Researcher: The site on this DUF3231 family protein from Bacillaceae mixes oily helix surfaces with polar side chains and an acidic stretch. How can a 75-residue minibinder cover the oily parts without stranding polar groups away from water?

Target: MAGEIQIRLTAGEIGQLWAQYLNDSASICVLTFFLEKAEDMEIKPLIEFSLELSKTHIGKITAILTEEKNVIPNGFSIKEDVELNAPRLYSDSFVLNFINQMAKVGLTTYAGSVGTSVRGDIKSYYMDCLTETMELYDKSTELLLKKGLFIRSPSLPNLEKIEFVKKQWFMLDVFGEKRPLIASEVDNLFANLQRNALGVAALTGFSQG

Starting binder: MSERVKEKLEQLEKAESPEEILEVLFEFFSESGDPPFKTLFYKVAIHIIATKNLEKAKKKVRQVIETIGFIESLS

The two are predicted to dock like this:
Amino acid sequence: MAGEIQIRLTAGEIGQLWAQYLNDSASICVLTFFLEKAEDMEIKPLIEFSLELSKTHIGKITAILTEEKNVIPNGFSIKEDVELNAPRLYSDSFVLNFINQMAKVGLTTYAGSVGTSVRGDIKSYYMDCLTETMELYDKSTELLLKKGLFIRSPSLPNLEKIEFVKKQWFMLDVFGEKRPLIASEVDNLFANLQRNALGVAALTGFSQG
Amino acid sequence: MSERVKEKLEQLEKAESPEEILEVLFEFFSESGDPPFKTLFYKVAIHIIATKNLEKAKKKVRQVIETIGFIESLS
């Protein structure tokens, strides 16, 4: 007789595995395109590292869902969803900031996944994901700092002077200029992408640069 | 299938440009606050811009909306 009682995945655990599958399969496609077009020899290994993490996640999620006899969602695939013949659309600095922001969001997402996982193997999987994402965030942040591209959070203001915030210049650039975005612009774009049409316009203007 | 998913899929079928597809997708993600989906719009948008094929882009976006709708039904 098998020695263990099978504990079924909760709906929350299945939902998170499906969401991650969709996310990581999309990342595999995007990172594959970025790697094909990358020119900076310091950024290439970071793209490769991130790509390998996503591939590992897909394999592990697939194994979990298969063992549970659950449906594996239709995610993204390289064969269908990568256009290697498309021109280089995104600068290497954009790619670096994209990876950094993806890892930053992942820190909170995976910590939340650990906190909602009840089955030990699922909790252990998400603890590993969190550790890997901390490493990716650290590596990408170090590279941003080395390249002078990282924008630190504002310190407490000196009461003897007022710091002017130039957050509105992004709005002016969306319609008229084609240049690589700085880290603060990427951070603002990322924060707004899910909420407004400005994120769409910025992606369109950015891709033309 | 929830009503919001049905509405967005209908809007998607009417889209005639990549920009219109992105608007449908942006509105769909704006209605969700779930952390796993915060970066997904960006990844899908990068794909749509690169693919330059309207029907291929619609097929992928339809799949994304349907998958998220199913995930939401699990809760």

Modeller: Its third and fourth helices make most of the contacts. Every structure and outcome here is predicted, not measured. Replacements are always in the binder, and the residues they touch are the target's. Each trial is compared with the reference, the best design so far.

Researcher: Take F29M+I46Q+K60I. F29 has no lasting contact. I46, on helix 3, rests against V30, F34, Y90 and F98. K60, on helix 4, lies on F76, hydrogen-bonds to G75's backbone and forms a salt bridge with D81. Is binding predicted to drop?

Modeller: Yes, sharply, and no reliable pose emerges. An amide in an oily pocket and a lost charge pair could both contribute.

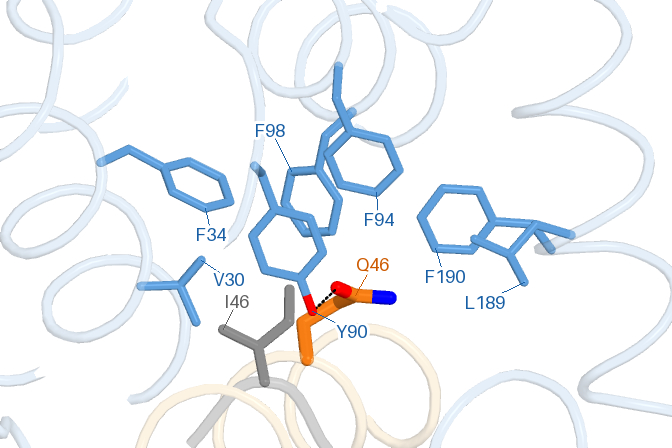
I46Q near target V30, F34, Y90 and F98, with the old side chain gray, the new one orange and target residues blue. The close-ups each come from a single predicted structure, whose polar contacts are dashed; only those that persist from model to model count as bonds in the text.

Researcher: What would you expect from F26L+I49Q+I71H? F26, on helix 2, touches L193 and N196, I49 grazes L89 and Y90, and I71 covers G15, W18 and A19.

Modeller: Probably weaker binding. The binder shifts, L26 loses contact, Q49 stays marginal and H71 gives up A19. Reduced nonpolar coverage may be the cost.

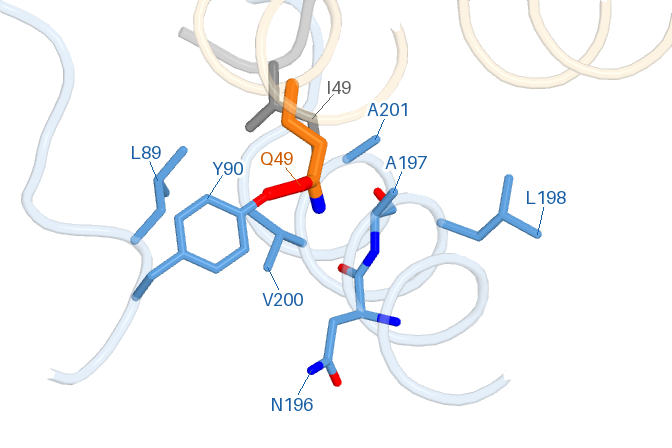
I49Q near target L89 and Y90.

Researcher: Y42 lies against F94, F98 and L193, and V64 against F76. How does Y42N+V64S change affinity?

Modeller: It probably lowers it greatly. N42 keeps only L193, and S64 hardly reaches F76. Small polar side chains likely leave these aromatic surfaces poorly covered.

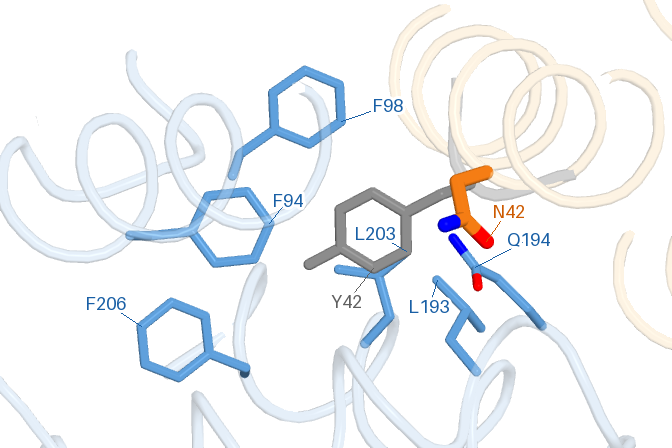
Y42N near target F94, F98 and L193.

Researcher: F37 touches A19, while T67 touches W18 and L22. Describe how F37Y+T67K binds.

Modeller: Far more weakly than the reference, by prediction. Y37 keeps A19. In a shifted pose, K67 keeps L22 but trades W18 for a hydrogen bond to N74's backbone, which apparently cannot make up for the disturbed packing.

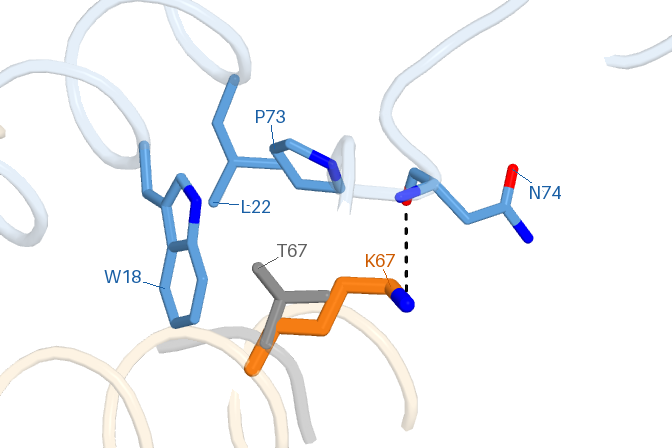
T67K near target W18, L22 and N74.

Researcher: A50 skims E83, A86 and L89, and K60 holds G75, F76 and D81. Would A50R+K60I be a stronger or weaker candidate?

Modeller: Much weaker, it seems, with no dependable pose. Arginine may crowd the edge of the site, while isoleucine cannot pair with D81.

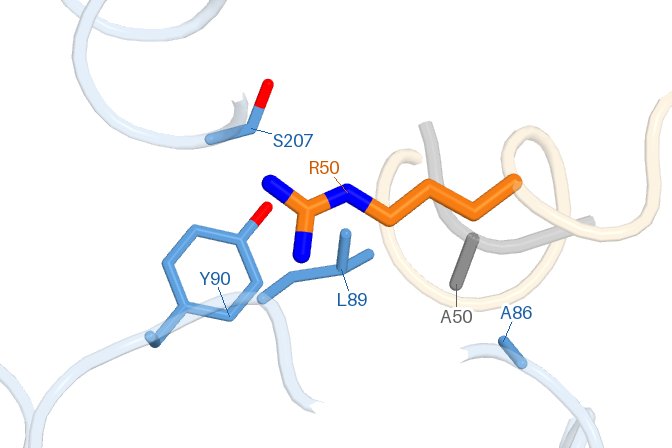
A50R overlaid on the reference pose, near target A86, L89 and Y90.

Researcher: Assume F37L+K43H. F37 touches A19. K43 hydrogen-bonds to N23 and S27 amid A26, V30, F98 and M102. Is binding predicted to drop?

Modeller: Yes. The binder shifts, L37 only brushes A19, and H43 keeps the packing and the N23 bond but loses the S27 bond. Lysine may suit this spot because its long hydrocarbon stem ends in a flexible hydrogen-bond donor.

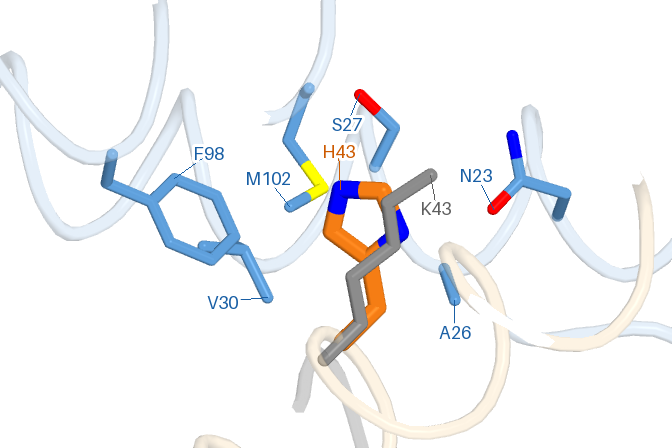
K43H near target N23, S27, F98 and M102.

Researcher: K38 rests on V105, and K60 on G75, F76 and D81. What should K38H+K60F do?

Modeller: Probably weaken binding considerably. The pose moves and H38 loses contact. F60 still lies against F76 and D81, but makes neither the hydrogen bond nor the salt bridge, suggesting that packing alone is insufficient there.

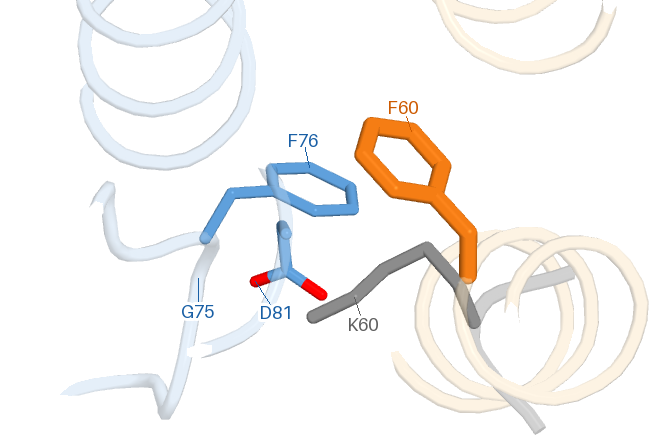
K60F near target G75, F76 and D81.

Researcher: F26 touches L193 and N196, while K52, in a loop, has no regular partner. How does F26D+K52N change affinity?

Modeller: It probably raises it, so this becomes the reference. D26 hydrogen-bonds to N196, N52 remains free, and K43 adds a bond to N23's backbone. The new bonds may outweigh the lost packing, though neither replacement is tested alone.

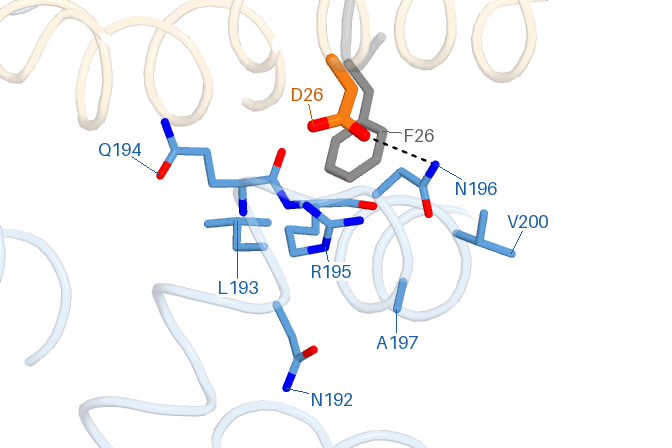
F26D near target L193 and N196.

Researcher: On helix 3, V44 now only grazes F76, and T51 grazes E83. Describe how V44I+T51K binds.

Modeller: Much more weakly, in the model, and in a different pose. I44 meets V30, F34, Y90, F94 and F98, and K51 meets L89. Position 44 now occupies the pocket that held I46, so these contacts probably reflect displacement rather than added grip.

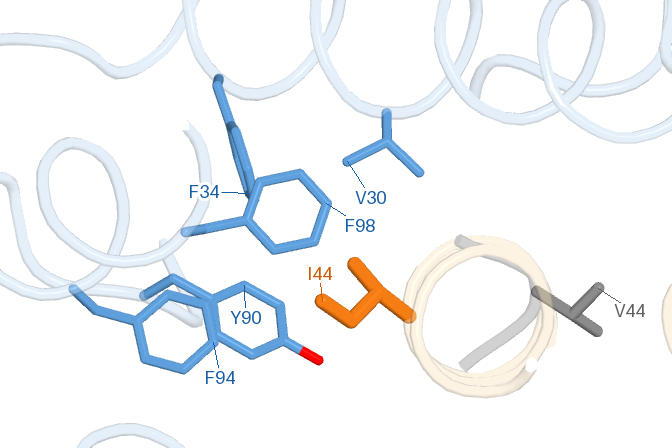
V44I near target V30, F34, Y90, F94 and F98, with the old binder overlaid on the new pose.

Researcher: S30 has no stable contact, K43 bonds to N23 and S27, and T51 skims E83. Is S30E+K43M+T51K a stronger or weaker candidate?

Modeller: Far weaker, it seems. The binder shifts, E30 brushes R195, K51 touches L89, and M43 has no lasting partner. Methionine resembles lysine's stem but lacks its donor tip, which may explain the loss.

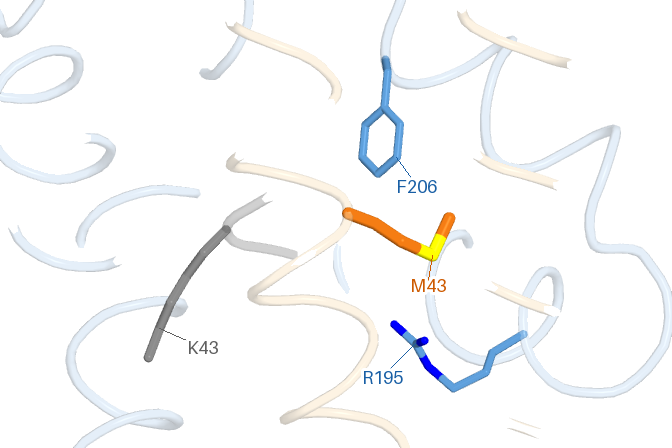
K43M with target R195 and F206, the old binder overlaid on the new pose.

Researcher: Assume K38S+V44W. K38 currently has no persistent contact, and V44 lightly touches F76. Is binding predicted to drop?

Modeller: Yes, steeply. S38 grazes N23, and W44 lands on Y90, F94 and F98, while Y42, H47 and V64 lose contacts. As with isoleucine, extra bulk at 44 may push the binder out of place.

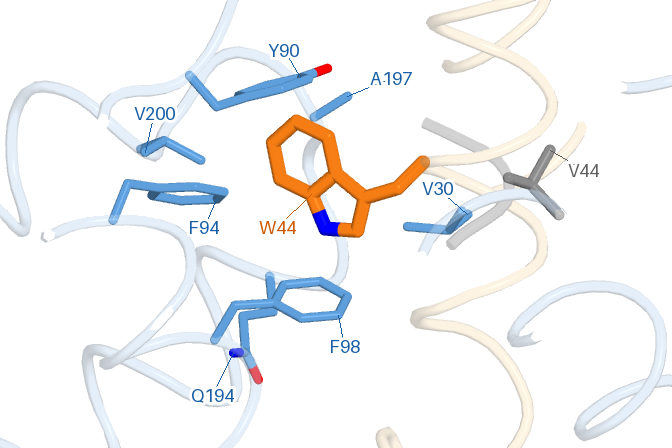
V44W near target Y90, F94 and F98.

Researcher: H47 touches F76 and bonds to D81's backbone, K60 holds G75, F76 and D81, and L74 touches I14. What do you expect from H47R+K60F+L74I?

Modeller: Probably much weaker binding. In a shifted pose, R47 keeps the backbone bond but swaps F76 for C29 and V30, and I74 keeps I14. F60 again lacks lysine's polar links, a plausible cost, as is placing arginine's charge beside nonpolar residues.

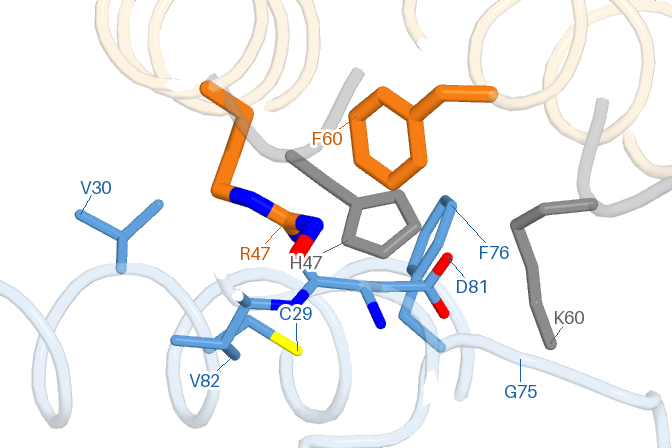
H47R and K60F near target C29, V30, F76 and D81.

Researcher: P36 bonds through its backbone to N23, H47 engages F76 and D81, and I49 now touches L203. How does P36Q+H47L+I49L change affinity?

Modeller: It probably raises it, and all three carry forward into the reference. The binder shifts, Q36 meets T109, L47 nestles against C29, V30 and F76, and L49 only skims L89 and Y90. L40 and V44 also settle onto F76. Leucine plausibly suits that oily patch better than histidine, but the credit is shared.

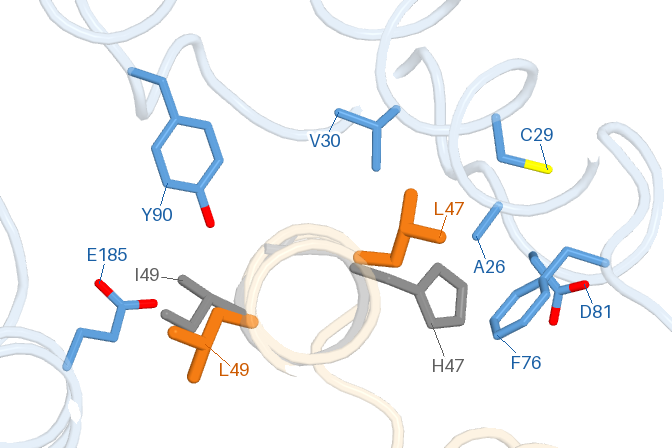
H47L and I49L near target C29, V30, F76 and Y90.

Researcher: V5, on helix 1, has no steady partner. T39 bonds to N23 and touches V105, and T51 brushes D81 and E83. Describe how V5T+T39Q+T51K binds.

Modeller: About as the reference does, by prediction, so the reference stays. With a shift in pose, T5 remains free, Q39 moves to M102, and K51 touches D81 and bonds to E80's backbone. I46 loses F94 and its bond to Y90. Gains and losses may cancel, and K51 seems tolerable in this setting.

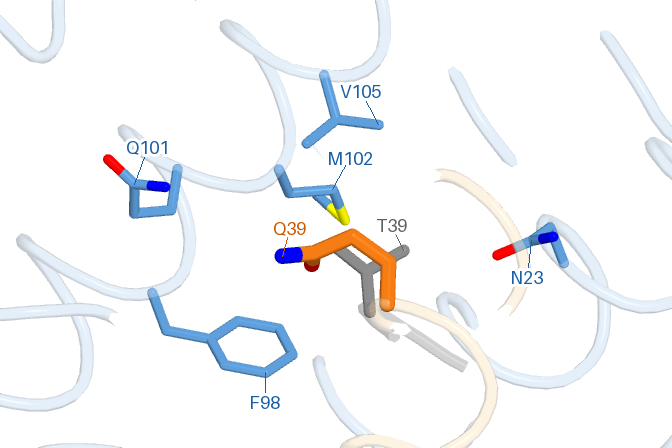
T39Q near target N23, M102 and V105.

Researcher: A50 now rests on F33, and K60 pairs with both E80 and D81, besides holding G75 and F76. Would A50M+K60I be stronger or weaker?

Modeller: Weaker, it seems. The pose shifts, M50 adds V82 and E83 to its F33 contact, and I60 keeps only F76. The extra packing probably cannot repay the lost salt bridges and hydrogen bond.

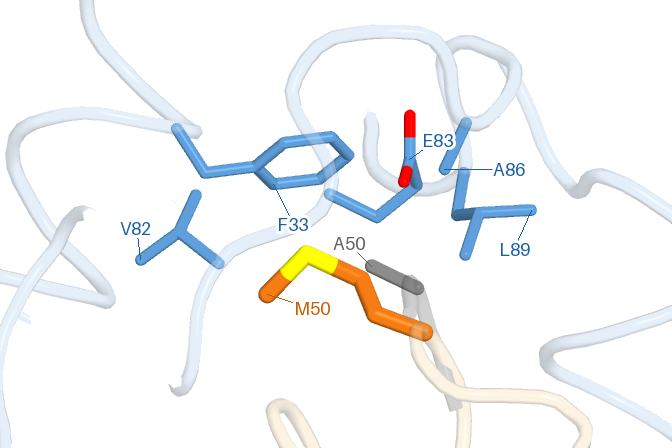
A50M near target F33, V82 and E83.

Researcher: Which design comes out best?

Modeller: The one carrying F26D+P36Q+H47L+I49L+K52N. It is predicted to bind far better than the start, with a confidently modelled interface, although D26's bond to N196 no longer appears.

Final binder: MSERVKEKLEQLEKAESPEEILEVLDEFFSESGDPQFKTLFYKVAILILATNNLEKAKKKVRQVIETIGFIESLS

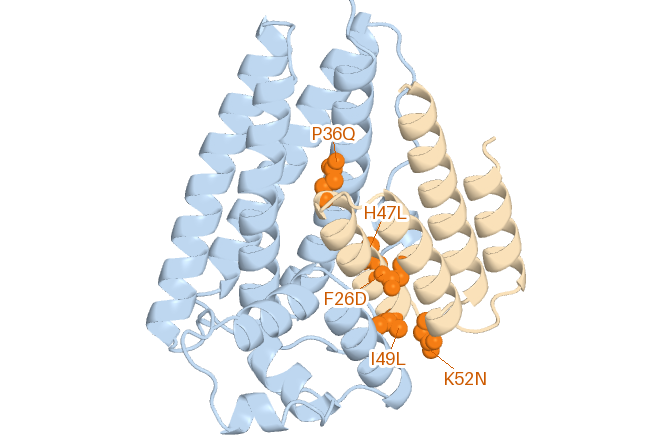
The whole final complex, with the target pale blue, the binder pale orange and changed side chains as orange spheres.

Researcher: What does this target want from a binder?

Modeller: The predictions favor a nonpolar core with two well-placed lysines. On binder helix 3, I46 fills the pocket of target V30, F34, Y90, F94 and F98, L47 covers C29, V30 and F76, and aromatic Y42 rests on L193. Binder L40, V44 and V64 gather around target F76, while T67, I68, I71 and L74 follow the target helix from L22 to I14.

Binder K43 supplies hydrogen bonds to target N23 and S27, and K60 links to G75, E80 and D81. Every variant replacing either lysine is predicted to bind more weakly. The predictions also argue against extra bulk at binder positions 44 and 50, and against polar replacements at 42, 46, 64 and 71. Because the replacements come in groups, each positional preference remains an inference.